# Minibinder design against single-stranded DNA-binding protein

The target was single-stranded DNA-binding protein.

Target sequence: MTINTVIFSGNLGGDCTTRSTTSGKLIATFSLPVKQGYGEHEKISWVQCRMFGAKAEKLPIYLTRGTKVTVIGQFLLESWTDKDGTEKTTAVVLVNEIDFSSKQENKPQQNQPLASQSGNVTSGSFYDDEIPF

Starting binder sequence: SSFFSEQDLELAVMALYIAAEKAEKIARESGADEEELRALKRRNFRKVIRRMSPSLRRALLYYDEIEDYFDPGEVRMIRDLLRAS

Structure prediction before any mutation:
């Protein structure tokens, strides 16, 4: 028997995205900054969270940039070589359980005047190019 | 004789799925044609599969749900690599 379980909390770095496979299954992806320390000594490790199945069908509309979640899942390090021959590594969590850690004012925002969503986003605009995968 | 849970197999499938995504990203960035993309996918799948134990490779070879995540050409390629390893 082996155990592979991680638990991470964080605020989403960007909106959850979904892709359809050729059979029509959904795979949902979002990024979490896993923090250690605080202030100017804070370190951030980015993890890529992936969901299959029913979670990938139902949850992405609630998983917007800045939403605070706790994930429980299985850990995987994926290594790959980029176009320049540089070896890269991505920390991946295959999500088994997800909880919305804060009280959610969780109506999916329709295309509304921007203020409430924008006002609640952490100021650390998590640019896609700052996510290491 | 080895026992693998559904979660073990799903994790292996996710590793292969990410390998394909990275190949597709490189191909888009480099303007690769279909043949070059296929070669990139084979390379990336091989790297993932080489880290698997022989018993995991055998279990994954008979895991039909892989067809839910890959097109038929990718499935054939993955299964060929699993057998060759």
């Amino acid at each position: 028997m082996t155990i592979n379980t991680v638990i991470f909390s964080g605020n989403l770095g960007g909106d959850c995205t979904t892709r359809s496979t050729t059979s029509g299954k959904l795979i949902a992806t979002f990024s979490l900054p896993v923090k250690q320390g605080y202030g100017e000594h804070e370190k951030i490790s980015w993890v890529q969270c992936r969901m299959f199945g029913a979670k990938a069908e139902k949850l992405p509309i609630y998983l917007t940039r800045g939403t605070k979640v706790t994930v429980i899942g299985q850990f995987l390090l994926e290594s790959w070589t980029d176009k320049d021959g540089t070896e890269k590594t991505t920390a991946v969590v295959l999500v088994n359980e997800i909880d919305f850690s804060s009280k959610q004012e969780n109506k999916p925002q329709q295309n509304q005047p921007l203020a409430s969503q924008s006002g609640n986003v952490t100021s650390g605009s998590f640019y896609d190019d700052e996510i290491p995968f | 004789s080895s026992f693998f849970s559904e979660q073990d197999l799903e994790l292996a499938v996710m590793a292969l799925y990410i390998a394909a995504e990275k190949a597709e990203k490189i191909a888009r960035e480099s303007g690769a044609d279909e043949e070059e993309l296929r070669a990139l996918k084979r390379r990336n799948f091989r790297k993932v599969i080489r880290r698997m134990s022989p018993s995991l490779r055998r279990a994954l070879l008979y895991y039909d749900e892989i067809e839910d995540y890959f097109d038929p050409g990718e499935v054939r390629m993955i299964r060929d690599l699993l057998r060759a390893s």

Every structure and binding outcome described here was computed, not measured.

## Trial 1: V13F

Binder V13, in helix 1, made no stable contact with the target. With V13F, the target was predicted to be held more tightly, and the replacement entered the working design. F13 made no stable contact either, although binder I18 now reached target R50. Any benefit was probably indirect.

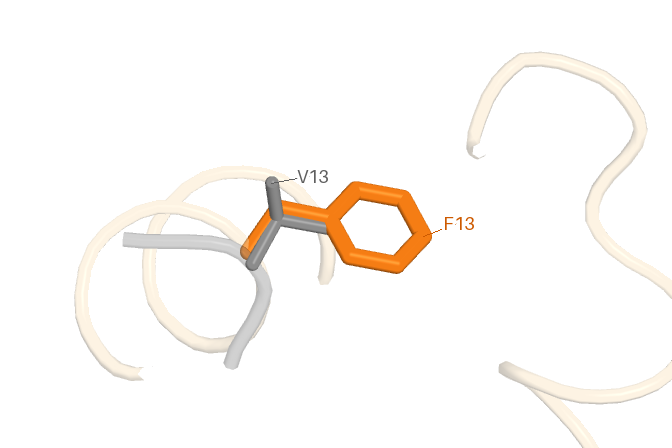
V13F, with no target residue close enough to draw; close-ups show old side chains in gray, new ones in orange and target residues in blue. Dashes in these pictures mark polar contacts in a single prediction; the text counts only contacts that most of the models share.

## Trial 2: E10A/E67D

Binder E10, in helix 1, lay against target F52, while E67, in helix 4, had no lasting contact. When E10A/E67D was introduced, the modelled complex was tighter, and both replacements were kept. A10 still touched target F52, D67 stayed free, and binder F13 and Y69 gained contacts with target F52 and T21, respectively. Removing a charge beside an aromatic ring may have helped, but neither replacement was tested alone.

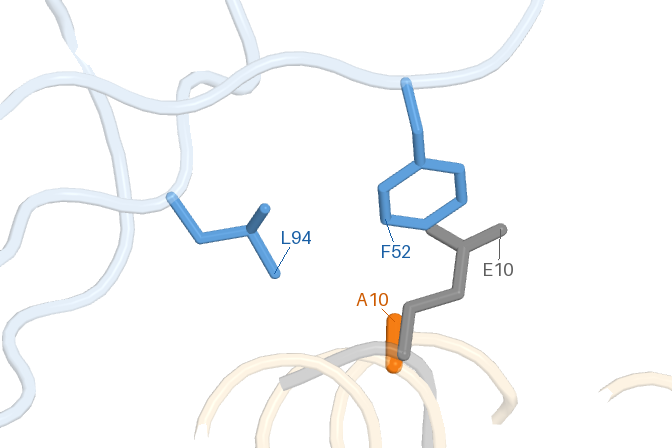
E10A with target F52 and L94.

## Trial 3: E29S/D68N

Binder E29, in helix 1, touched target K83. Binder D68, in helix 4, formed backbone hydrogen bonds with target T21 and S23 and rested against K25. For predicted binding, E29S/D68N was highly detrimental and was dropped. No reliable binding arrangement emerged. Each replacement removed a negative charge near a target lysine, so either could have been responsible.

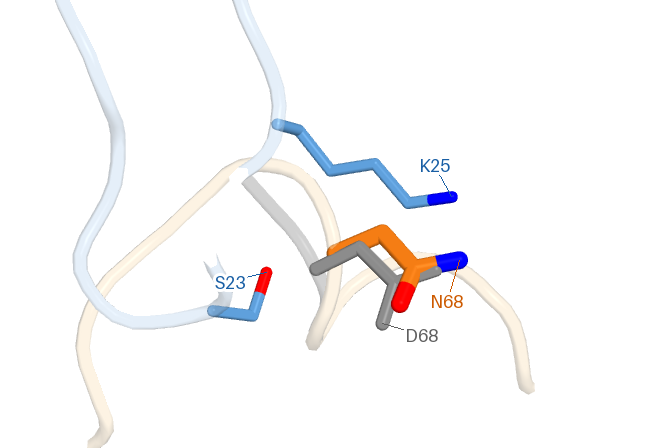
D68N, overlaid on the earlier design's pose, with target S23 and K25.

## Trial 4: M14L

Binder M14, in helix 1, lay against target R50 and L94. Computed engagement with M14L was reduced relative to the working design, so methionine stayed. L14 kept those contacts and added target F52, but binder A10 and F13 lost F52, and binder A15 lost target L76. The branched leucine may have seated the helix less well than flexible methionine.

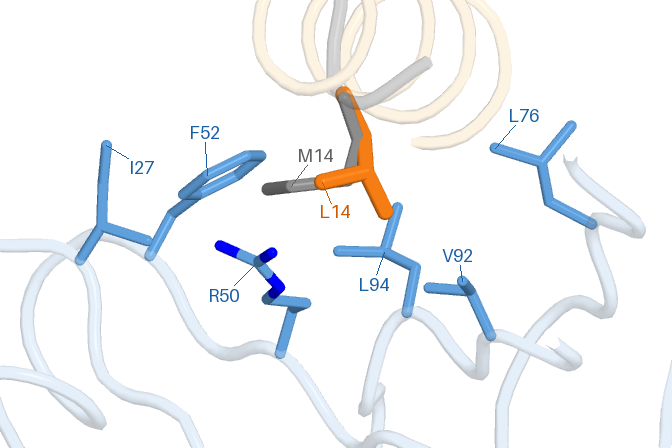
M14L with target R50, F52, L76 and L94.

## Trial 5: K22R

Binder K22, in helix 1, rested on target W80. K22R weakened predicted binding and was not adopted. R22 stayed on W80 and hydrogen-bonded to target T90, while binder M14 lost target L94 and binder I26 lost target D82 and K83. In this arrangement, the new bond apparently did not repay the lost packing.

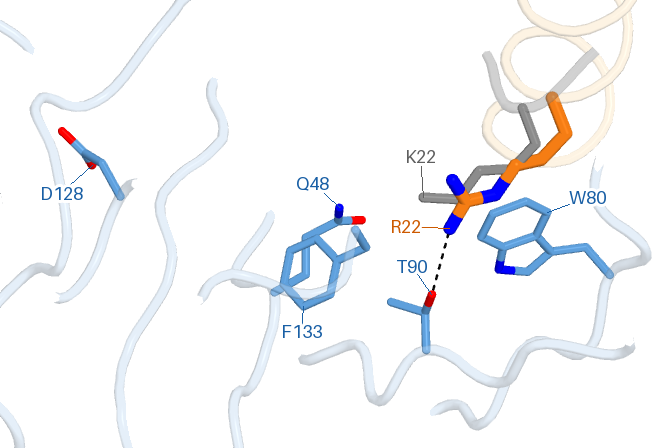
K22R with target W80 and T90.

## Trial 6: A10P/M14Y

Binder A10 touched target F52, and binder M14 touched target R50 and L94. The effect of A10P/M14Y was that predicted binding became much weaker, and the pair was rejected. The binder could not be placed with confidence. Proline may have distorted helix 1, or tyrosine may have crowded the interface.

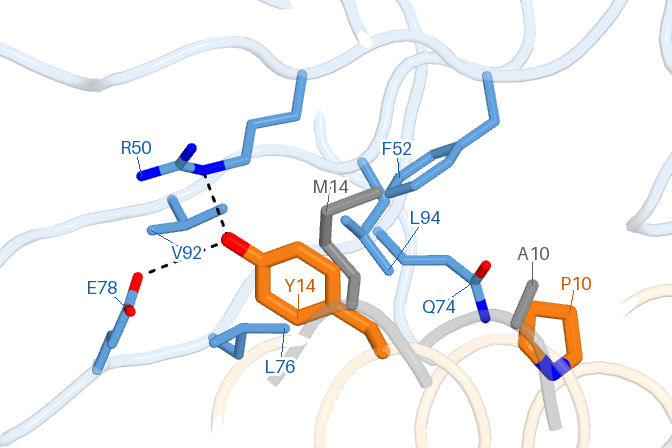
A10P/M14Y with target R50, F52, L76 and L94.

## Trial 7: Y17K/K47M

Binder Y17, in helix 1, covered target I27. Binder K47, in helix 2, hydrogen-bonded to target T81 and formed a salt bridge with E87. With Y17K/K47M, the target was expected to be held far more weakly, so neither was kept. No dependable complex was obtained. Lysine is a poor partner for isoleucine, and methionine cannot form a salt bridge, but these possible causes were not separated.

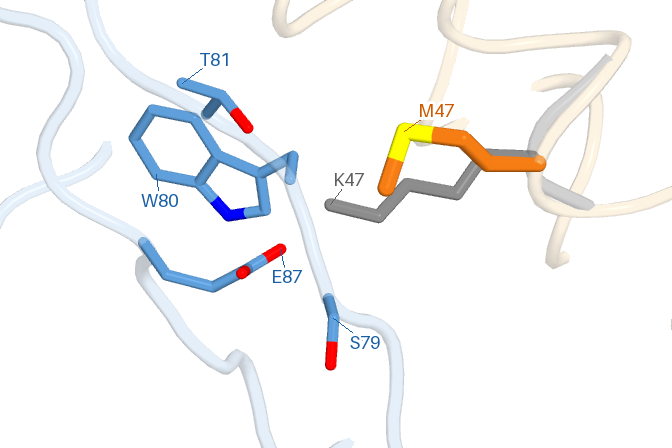
K47M, overlaid on the earlier design's pose, with target T81 and E87.

## Trial 8: I18L

Binder I18, in helix 1, sat against target R50 and V92. When I18L was introduced, the modelled complex was weaker, and isoleucine was retained. L18 kept V92 but touched target E78 instead of R50. Binder M14 gained target V92, while binder Q7, A10 and L11 lost target N96, F52 and L76, respectively. The two side chains are equally large, so shape probably mattered.

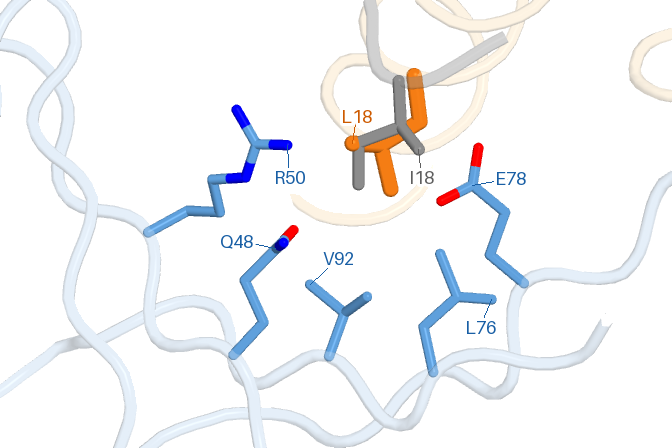
I18L with target R50, E78 and V92.

## Trial 9: F13K

Binder F13 now lay against F52, in a target loop. For predicted binding, F13K was strongly detrimental and was discarded. The binder's position became uncertain. A charged side chain was probably ill suited to this nonpolar patch, where both valine and phenylalanine had been accommodated.

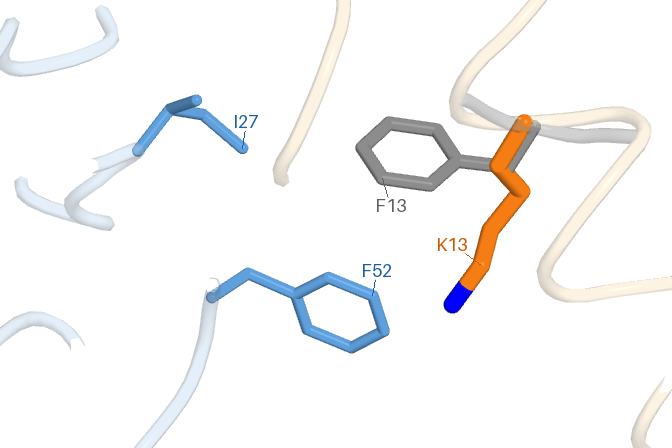
F13K, overlaid on the earlier design's pose, with target I27 and F52.

## Trial 10: E29R

Binder E29 touched target K83. Computed engagement with E29R fell far below that of the working design, which kept glutamate. R29 found no stable partner, and binder Q7 and M14 lost target N96 and L94, respectively. Repulsion from target K83 was a plausible cause, consistent with the loss of the same acid in trial 3.

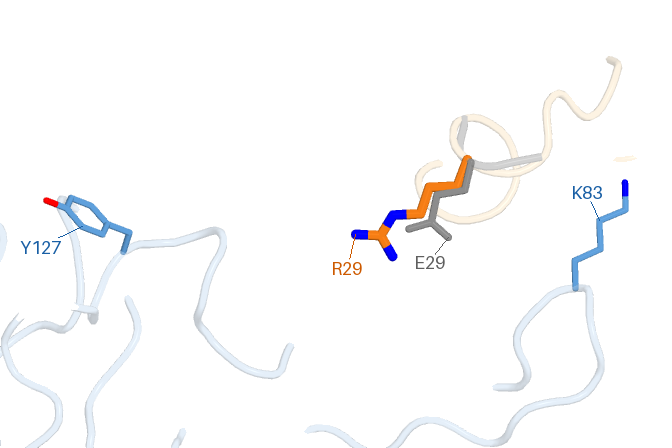
E29R with target K83 and Y127.

## Trial 11: Y69K

Binder Y69, in helix 4, nestled among target T21, K25, I27 and F52. Y69K greatly weakened predicted binding and was not carried forward. No convincing placement was found. Lysine presumably lacked the broad ring surface this site needed, and it would have put a positive charge beside target K25.

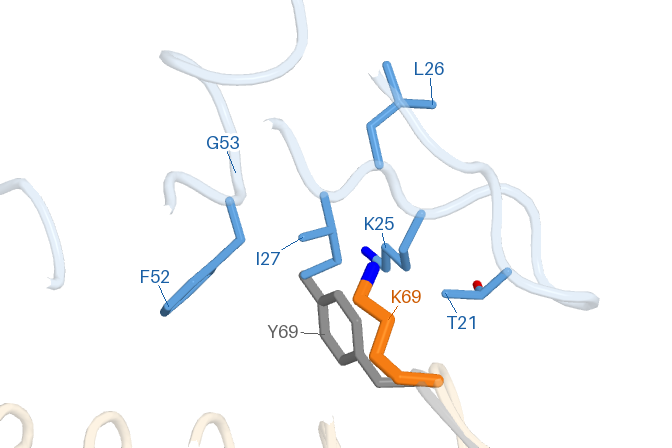
Y69K, overlaid on the earlier design's pose, with target T21, K25, I27 and F52.

## Trial 12: L37S

Binder L37, in helix 2, had no persistent target contact. The effect of L37S was that predicted binding grew stronger, and the replacement joined the working design. S37 was also off the interface, and binder Q7 lost its hydrogen bond to target N96. The contacts did not explain the gain.

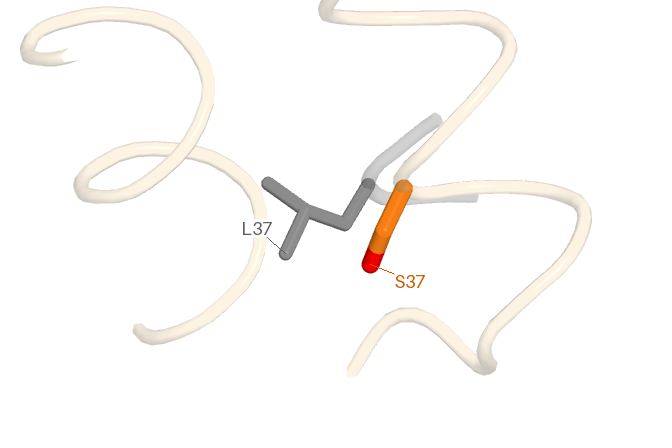
L37S, with no target residue close enough to draw.

## Trial 13: I18L/D68E

Binder I18 touched target R50 and V92, while binder D68 engaged target T21, S23 and K25. With I18L/D68E, the target was predicted to be held much more weakly, and the pair was set aside. L18 again traded target R50 for E78. E68 preserved the aspartate's contacts and added a salt bridge to target K25, but binder E65 lost target F52. Since I18L had already fared poorly, D68E could not be singled out.

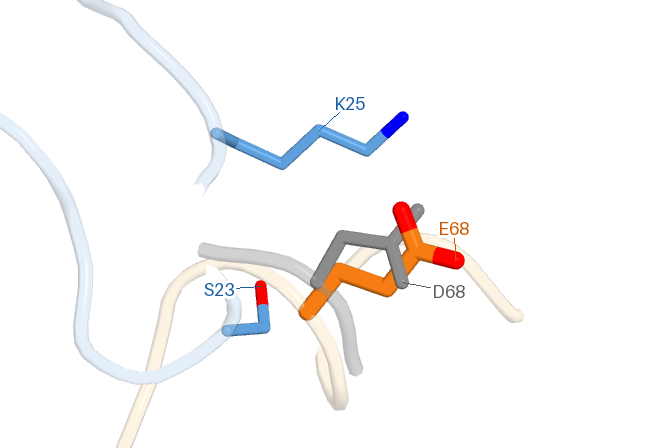
D68E with target S23 and K25.

## Trial 14: I18L

Binder I18, still against target R50 and V92, was replaced alone, now with S37 present. When I18L was introduced, the modelled complex was far weaker, so I18 remained. L18 made the same switch to target E78. Binder M14 gained target L76 and V92, and binder Y17 gained target F52. However, binder A10 lost F52, and binder L11 lost target L76 and L94. Leucine seemed to shift helix 1, which could also have accounted for trial 13.

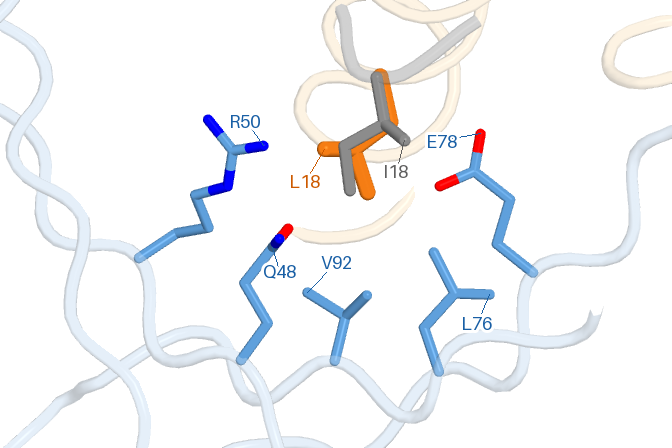
I18L with target R50, L76, E78 and V92.

## Trial 15: I26L/R51Q

Binder I26, in helix 1, touched target D82 and K83, and binder R51, in helix 2, formed a salt bridge with target E78. For predicted binding, I26L/R51Q was detrimental and was not kept. L26 retained only K83, and Q51 had no stable partner. Binder E65 lost target F52, and binder Y69 lost its hydrogen bond to the backbone of target G53. Either the missing charge pair or the altered packing could have been the cause.

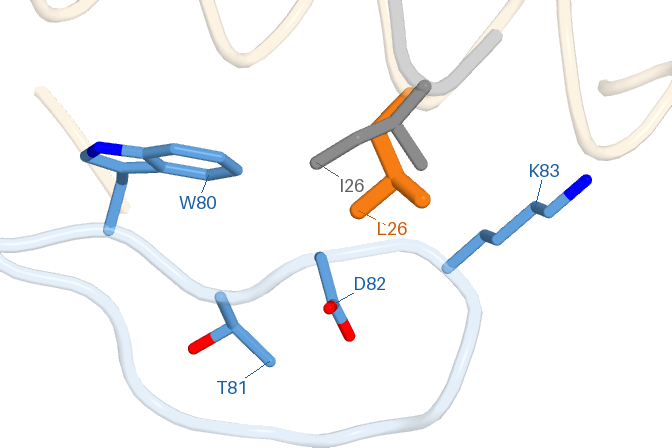
I26L with target W80, D82 and K83.

## Trial 16: I26N

Binder I26 lay against target D82 and K83. Computed engagement with I26N was sharply reduced, leaving the working design unchanged. N26 touched the same residues, yet binder A10 and E65 lost target F52, and binder Y69 lost target G53. Asparagine is polar and favors helices less than isoleucine, so it may have unsettled helix 1.

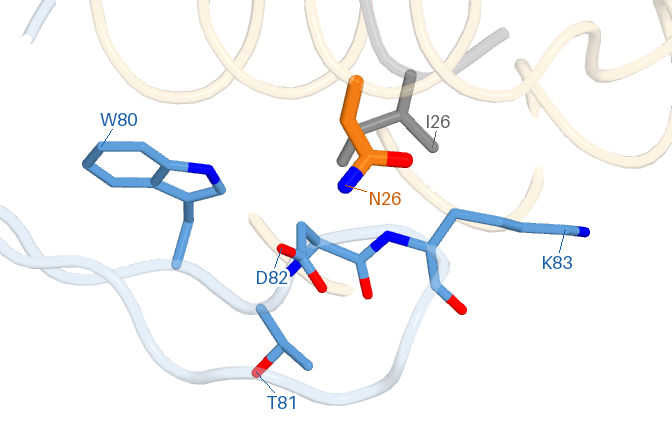
I26N with target W80, D82 and K83.

## Trial 17: Y63F

Binder Y63, in a loop, only grazed target F52. Y63F weakened predicted binding, so tyrosine stayed. F63 made no stable contact, and binder E65 lost target F52. The hydroxyl may have helped position this loop, although the contacts offered little evidence.

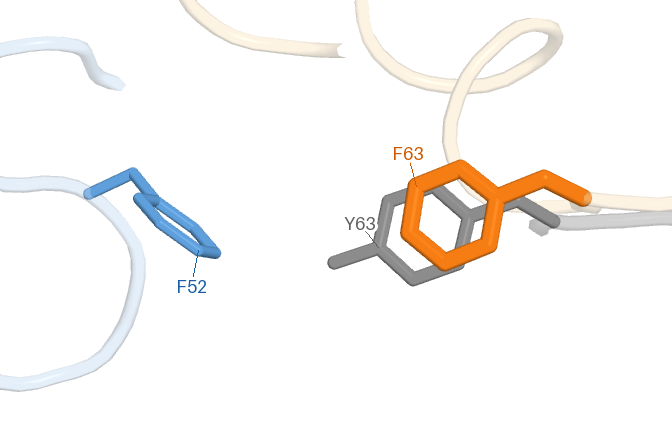
Y63F with target F52.

## Trial 18: M14V/I26Y

Binder M14 touched target R50, F52 and L94, and binder I26 touched target D82 and K83. The effect of M14V/I26Y was that computed binding became much weaker, and both replacements were rejected. V14 no longer reached target R50, while Y26 added target T81. Binder A10 and L11 lost target F52 and L94, respectively, and binder K47 lost its salt bridge to target E87. Valine may have been too short, or tyrosine too bulky.

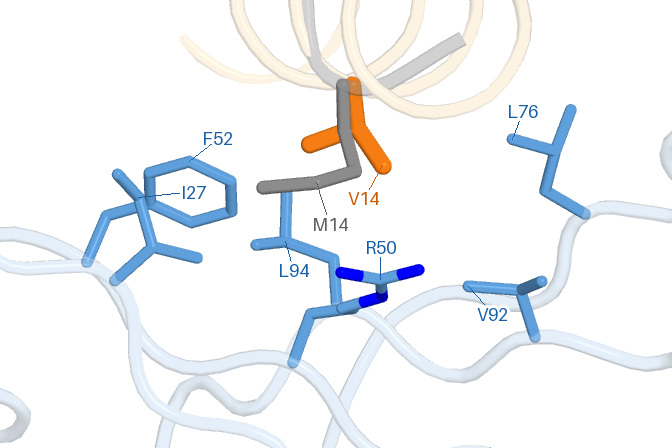
M14V with target R50, F52 and L94.

## Trial 19: K22R

Binder K22, resting on target W80, was replaced again, now with S37 present. With K22R, the target was predicted to be held more tightly, and the replacement was adopted. R22 kept W80 and formed a salt bridge with target E78, although binder I26 lost target D82. In trial 5 it had bonded to target T90 instead. Arginine therefore seemed useful when it reached the acid, though why L37S would alter this was unclear.

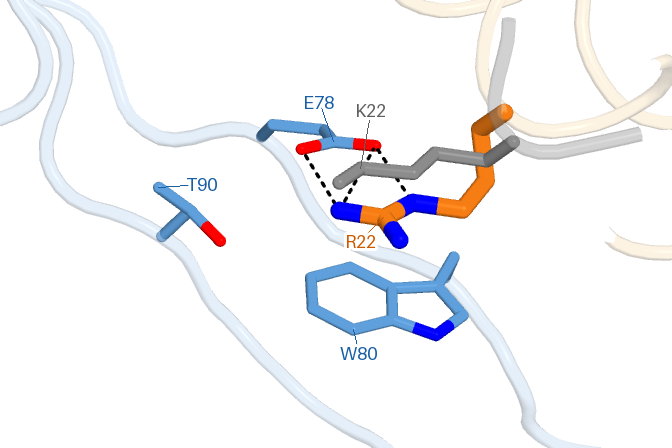
K22R with target E78, W80 and T90.

## The resulting design

The best design carried E10A/V13F/K22R/L37S/E67D. It had a confidently modelled interface and was predicted to bind far better than the starting binder.

Final sequence: SSFFSEQDLALAFMALYIAAERAEKIARESGADEEESRALKRRNFRKVIRRMSPSLRRALLYYDEIDDYFDPGEVRMIRDLLRAS

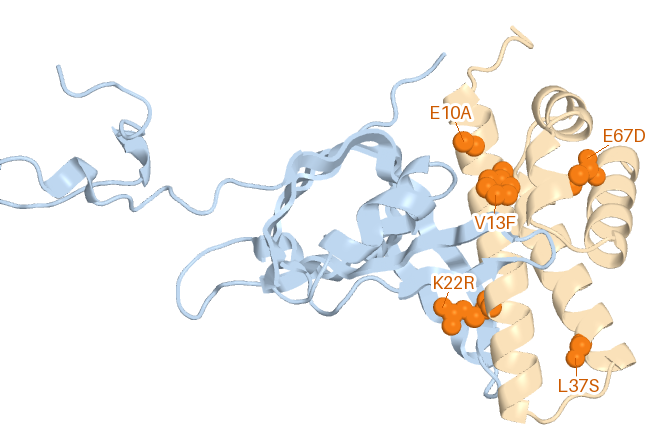
The whole final complex, with the target in pale blue, the binder in pale orange and side chains that differ from the start as orange spheres.

## What this target wants from a binder

The predictions favored a nonpolar face on helix 1 laid across the target's strands. Binder L11, flexible M14 and β-branched I18 covered target L76, L94, V92 and the side chain of R50. Around target I27 and F52, they favored aromatic binder residues F13, Y17 and Y69, with small A10 alongside.

Complementary charges bordered this core. Binder E21 paired with target R19 and R50, and binder E24 with R19, though neither was varied. Binder R22 paired with target E78, binder K47 paired with target E87, and binder D68 lay beside target K25. The benefit of R22 depended on the surrounding design.

Single replacements argued against lysine at binder positions 13 and 69, leucine at 14 and 18, asparagine at 26, arginine at 29 and phenylalanine at 63. Overall, the predictions favored preserving the fit of helix 1, since a new local contact often came with lost packing elsewhere.